# Side-chain swaps in a minibinder against an ArsR-family regulator

The target is an ArsR-family transcriptional regulator from Burkholderiaceae.

Target sequence: MDYTPGISHLASLLADPGRAAMLWALMDGSARPAGELALIAGLSASSTSGHLARLSEGGLLVAETRGRNRYYRLAAPEIGVAIEALASASLASQPPRLRAVPVSRTAPPALRQARLL

Starting binder: MARTEAEIEQALAALDRAEQSTRRMFRRQLRRLFETVTDAEELQRDLPRLQQQFLANLREIRALQAERRRELRRARRRRR

The structures and binding effects described here, however plausible, are computed predictions rather than measurements.

## S21L, F26N, L58K and R59W

In the starting binder, our first reference, S21, F26, L58 and R59 touch target P108, W24, E84 and L91, respectively. Does this variant enhance predicted binding?

No, it greatly diminishes it. No reliable pose emerges. Losing the ring beside target W24 may matter, but the four swaps cannot be separated.

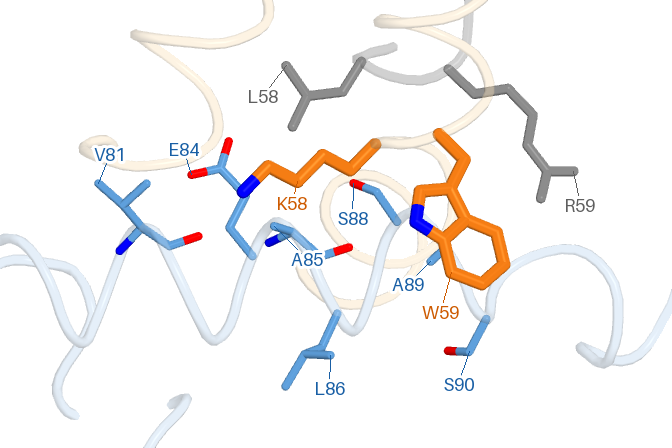
Binder R59W and L58K, overlaid on the reference pose near target E84 and S88, with old side chains gray, new ones orange and target residues blue. These views use one predicted model apiece and draw its polar contacts as dashes; the text follows the consensus of the predictions, so the two can differ.

## A56G

Binder A56, in the second helix, has no lasting target contact. Would dropping A56G from the panel mean missing a better binder?

Yes, it is predicted to bind better and becomes the reference. Glycine only grazes target R105, but removing the methyl group may let that arginine approach the backbone.

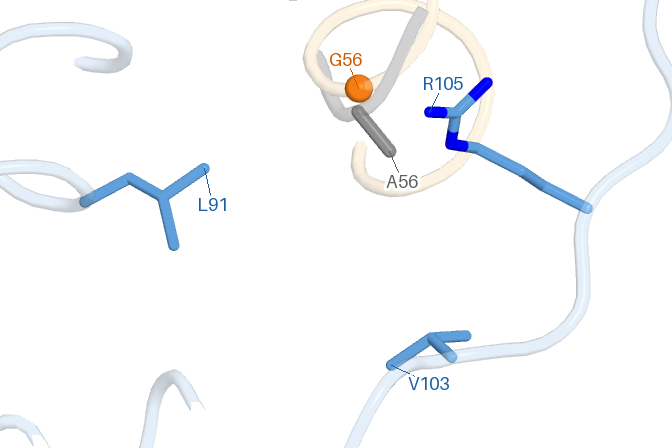
Binder A56G near target L91, V103 and R105.

## Q44R and R62K

Binder Q44 hydrogen-bonds to the backbone of target L39, while R62 has no steady partner. Is this pair harmful or helpful?

Harmful, in the prediction, so the reference stays. R44 merely brushes target L39, I40 and G42, and K62 brushes S88. Binder R59 gains a hydrogen bond, but the loss of the bond at 44 and of binder L47's contact with target I40 may outweigh it.

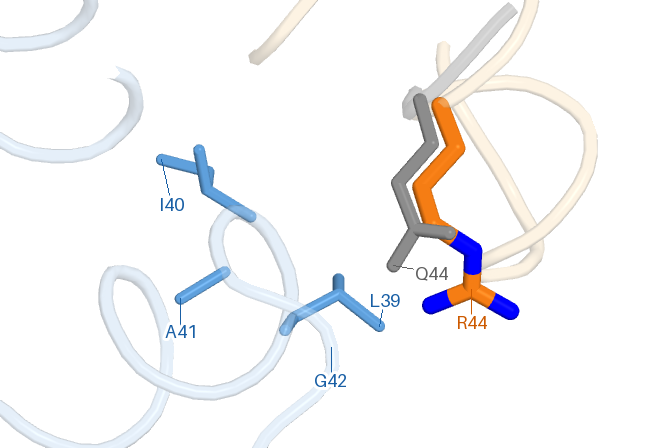
Binder Q44R beside target L39, I40 and G42.

## I8V, L47H and Q51I

Binder L47 rests on target I40, Q51 lies against target W24, and I8 has no regular contact. Would these swaps be a gain or a loss?

A predicted gain, and all three carry forward. H47 reaches target A21, W24 and A25 as well as I40, I51 keeps W24, and V8 still has no partner. A ring and a nonpolar side chain plausibly suit this hydrophobic patch, though neither is tested alone.

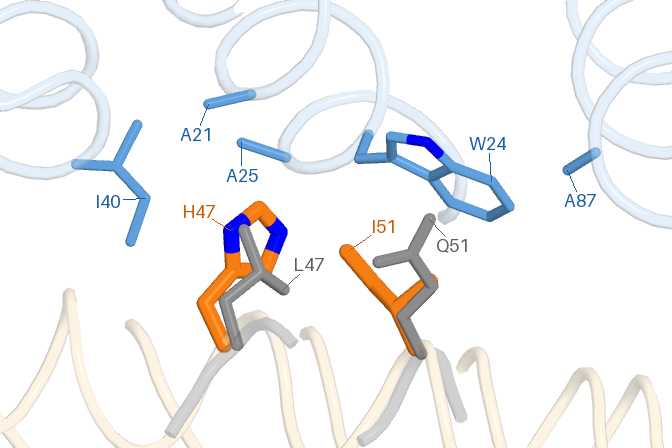
Binder L47H and Q51I with target A21, W24, A25 and I40.

## R59K

Binder R59 touches target L91 and R99, despite sharing the latter's charge. Could R59K weaken the interaction?

Unlikely; predicted binding stays similar, and the reference stands. Lysine still lies against L91 and remains near R99, so it probably preserves both the packing and the repulsion.

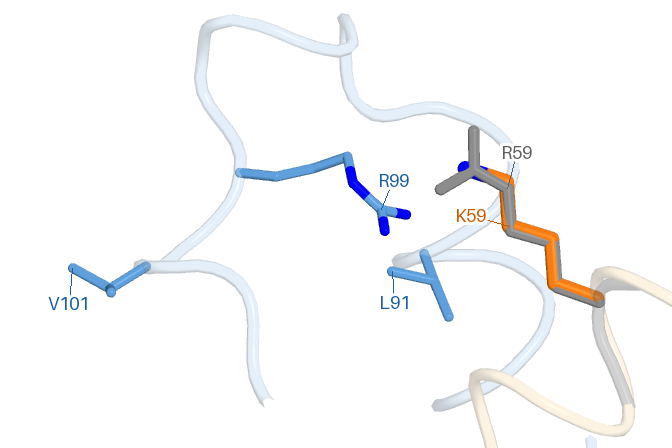
Binder R59K near target L91 and R99.

## R3K

Binder R3, in the opening loop, hydrogen-bonds to the backbone of target L117. Does R3K enhance binding?

No, modelled binding is essentially unaltered, and R3 stays. Lysine makes the same bond, so either donor appears to serve.

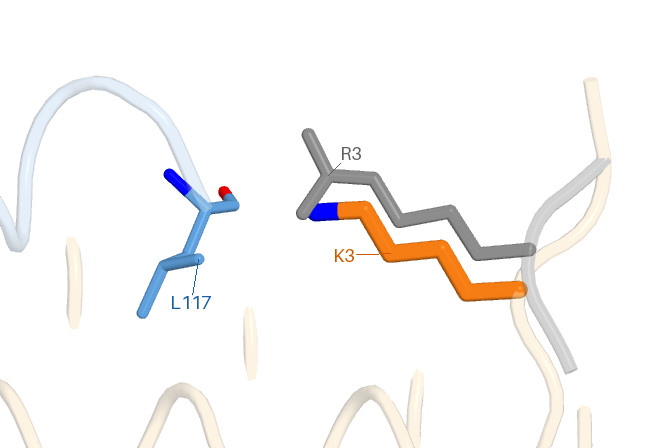
Binder R3K beside target L117.

## E42R and Q44R

Binder E42 has no stable contact, while Q44 bonds to target L39's backbone and touches I40. Would skipping this variant mean missing a better binder?

Yes, it is expected to bind better and becomes the reference. R44 keeps both contacts and adds target G42, while R42 finds no partner. Q44R fared worse alongside R62K in an earlier reference, so its effect may depend on context, or the charge reversal at 42 may be responsible.

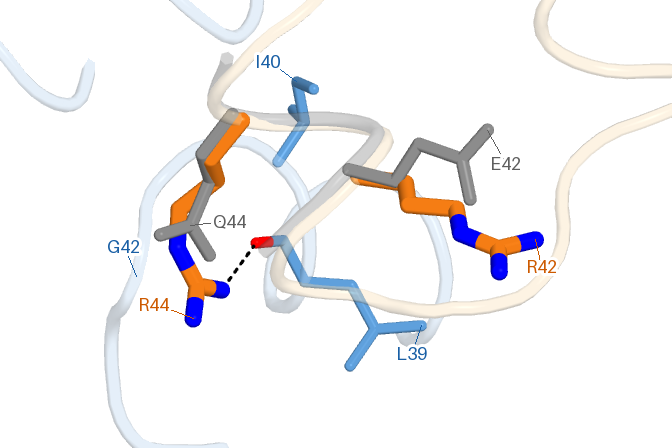
Binder Q44R and E42R with target L39, I40 and G42.

## S21A, R23H and A40P

Binder S21 touches target P108, R23 forms a salt bridge with target E84, and A40 grazes target L39. Is this trio harmful or helpful?

Neither; it is computed to be roughly neutral and is set aside. A21 keeps P108, H23 hydrogen-bonds to E84 and packs against it, and P40 settles against L39. These contacts may make up for the lost salt bridge.

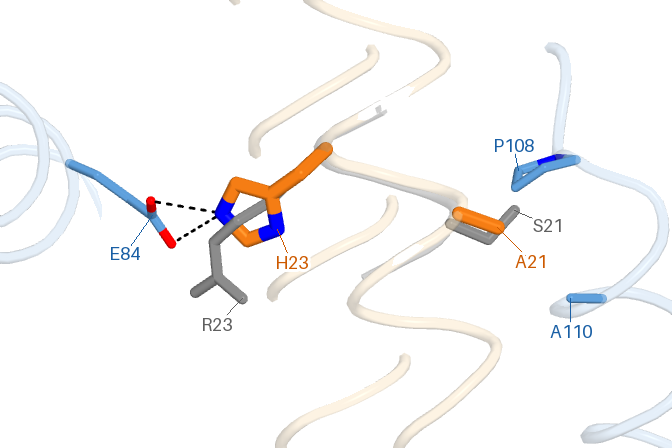
Binder S21A and R23H near target E84 and P108.

## H47N and R59M

Binder H47 touches target A21, W24, A25 and I40. Binder R59 contacts target L91 and R99 and bonds to L91's backbone. Would these swaps be a gain or a loss?

A large predicted loss, so neither is kept. N47 retains only I40, and M59 touches L91 and A92 without the hydrogen bond. Binder L58 and R62 also lose target E84. Poorer coverage of the hydrophobic patch is a likely cause, though R59M may contribute.

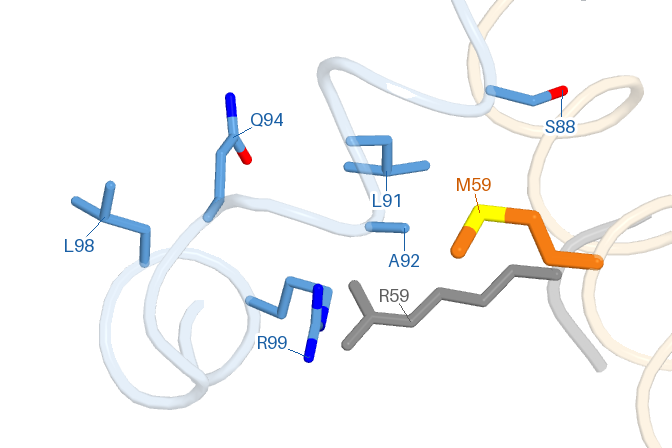
Binder R59M near target L91, A92 and R99.

## A40G, L43V and F54I

Binder A40 and L43 lightly touch target L39 and I40, respectively, while F54 lies against target W24 and E84. Could this variant weaken the interaction?

Yes, predicted binding falls sharply, and the reference stays. There is no dependable pose to inspect. All three side chains shrink, and losing the aromatic ring beside W24 is one possible explanation.

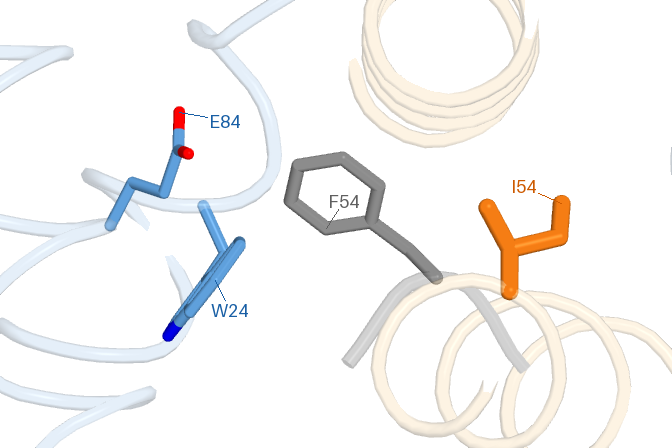
Binder F54I, overlaid on the reference pose beside target W24 and E84.

## M25Q

Binder M25 rests on target T106 and P108. Is binding enhanced by M25Q?

No, it is essentially unchanged in the prediction, and M25 remains. Glutamine keeps P108 and hydrogen-bonds to T106's backbone, while binder E60 loses target L111. This target loop seems to accept polar or nonpolar partners.

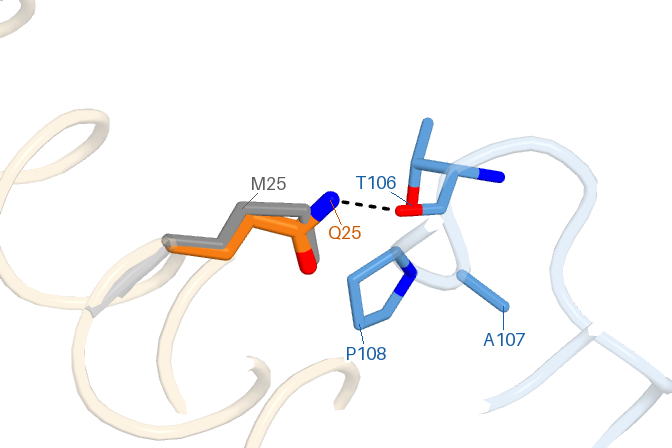
Binder M25Q beside target T106, A107 and P108.

## I51V and L55H

Binder I51 and L55 both touch target W24, and L55 also reaches A87. Would leaving this variant out mean missing a better binder?

No, predicted binding declines steeply, so it is dropped. V51 keeps W24, but H55 contacts only A87 and S88. Binder F26 also loses W24, and L30 loses target A25. The smaller and more polar replacements probably loosen the packing around the tryptophan.

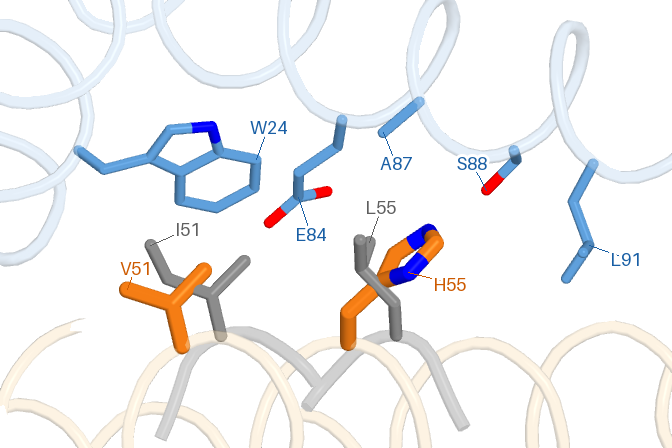
Binder L55H and I51V near target W24, A87 and S88.

## Q10I and F34N

Binder Q10 skims target L117, while F34 spans target A25, R32, E36 and I40. Are these swaps harmful or helpful?

They are predicted to be harmful and are left behind. I10 still only skims L117. N34 keeps R32 and hydrogen-bonds to D28 and A25's backbone, but gives up E36 and I40. Binder R44 also loses target L39 and I40. The new bonds apparently cannot replace the ring's broad packing.

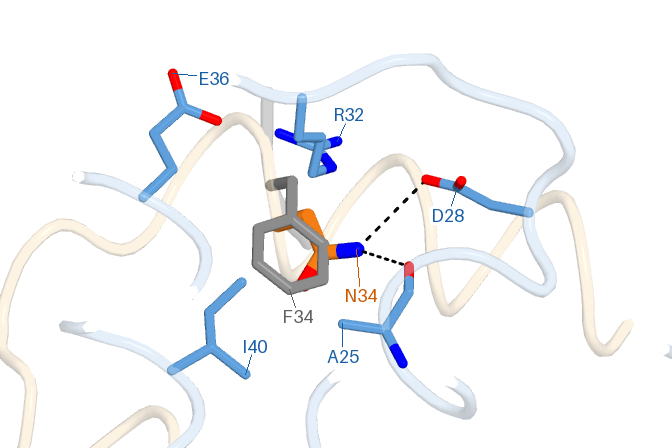
Binder F34N among target A25, D28, R32, E36 and I40.

## S21A, I51P and R74E

Binder S21 touches target P108, I51 touches target W24, and R74 has no steady contact. Would this combination be a gain or a loss?

A heavy loss in the model, so the reference holds. A21 and P51 keep their partners and E74 has none, but binder H47 loses target A25 and R59 loses its packing against target L91. S21A was tolerated earlier, so the likeliest cause is proline, which lacks a backbone NH and may distort the second helix.

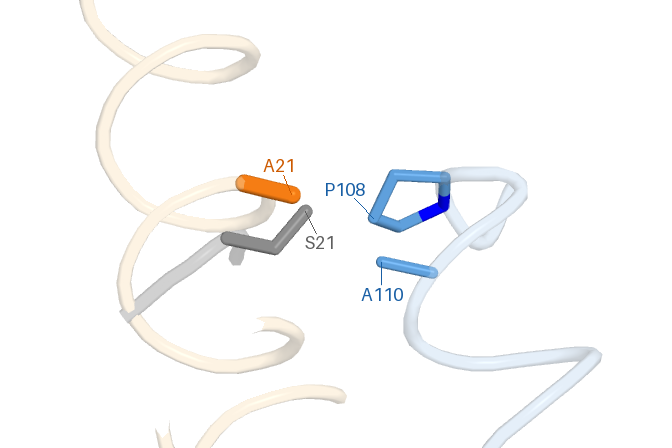
Binder S21A near target P108 and A110.

## E19A, M25Q, Q53N and R70A

Binder E19 sits near the similarly charged target E84. Binder M25 touches target T106 and P108, Q53 hydrogen-bonds to T106, and R70 has no regular partner. Could these swaps weaken the interaction?

Unlikely; they are predicted to strengthen it, and all four enter the reference. Neither alanine contacts the target steadily, and Q25 keeps P108. N53 touches target R105 and bonds to T106's backbone. Binder R62 trades its salt bridge with target E84 for a hydrogen bond to S88. M25Q alone was neutral, so relieved repulsion at 19 or the fit at 53 may explain the gain.

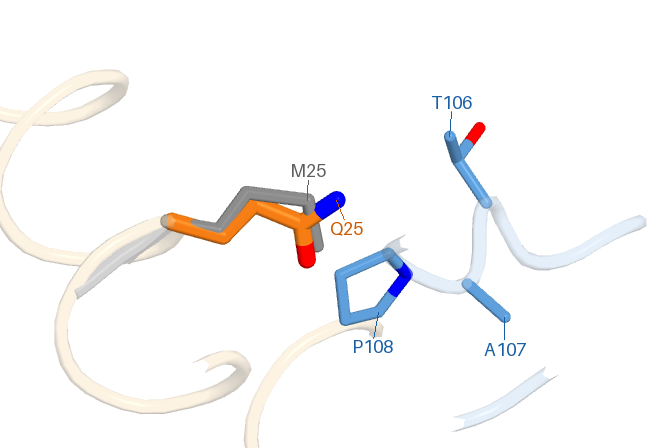
Binder M25Q with target T106, A107 and P108.

## Q25N

Binder Q25 lies against target P108. Does Q25N enhance binding?

No, expected binding is about the same, and Q25 stays. The shorter asparagine hardly reaches P108, and binder S21 loses it, while R3 regains its bond to target L117 and N53 packs against target T106. These shifts may cancel.

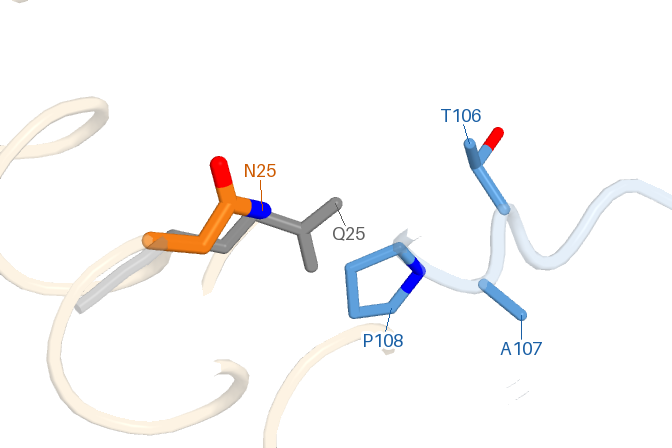
Binder Q25N beside target T106, A107 and P108.

## The resulting design

The best design carries I8V, E19A, M25Q, E42R, Q44R, L47H, Q51I, Q53N, A56G and R70A. It has a confidently modelled interface and is predicted to bind far better than the start.

Final binder: MARTEAEVEQALAALDRAAQSTRRQFRRQLRRLFETVTDAERLRRDHPRLIQNFLGNLREIRALQAERRAELRRARRRRR

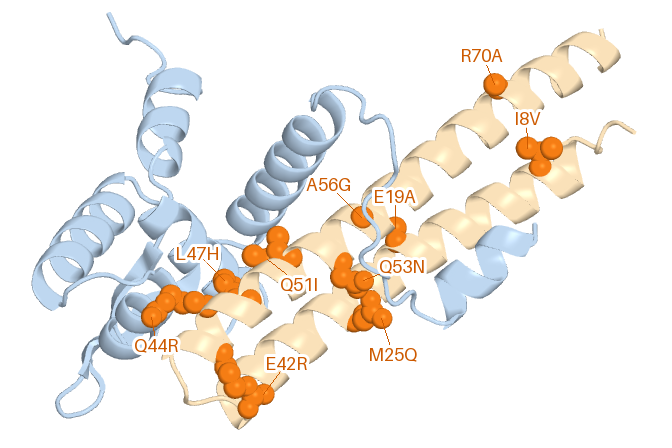
The final complex, with the target pale blue, the binder pale orange and side chains that differ from the start as orange spheres.

## What this target wants

The predictions favor broad packing around target W24, A25 and I40. Binder F26, F34 and F54 supply aromatic rings, L30, I51 and L55 supply aliphatic bulk, and H47 spans all three target residues. Most evidence here comes from combined swaps, so it supports the cluster more firmly than any one member.

Near target R105 and T106, the predictions favor glycine at binder 56, whose backbone bonds to R105 in the final model, with polar N53, N57 and E60 alongside. Binder R23 and R31 pair with target E84 and D28, and R44 bonds to target L39's backbone. Binder 25 tolerates methionine, glutamine or asparagine, and 3 and 59 accept arginine or lysine.

The predictions argue against smaller or more polar replacements in the nonpolar cluster, asparagine at binder 47, proline at binder 51 and, more tentatively, an acidic side chain at binder 19 near target E84.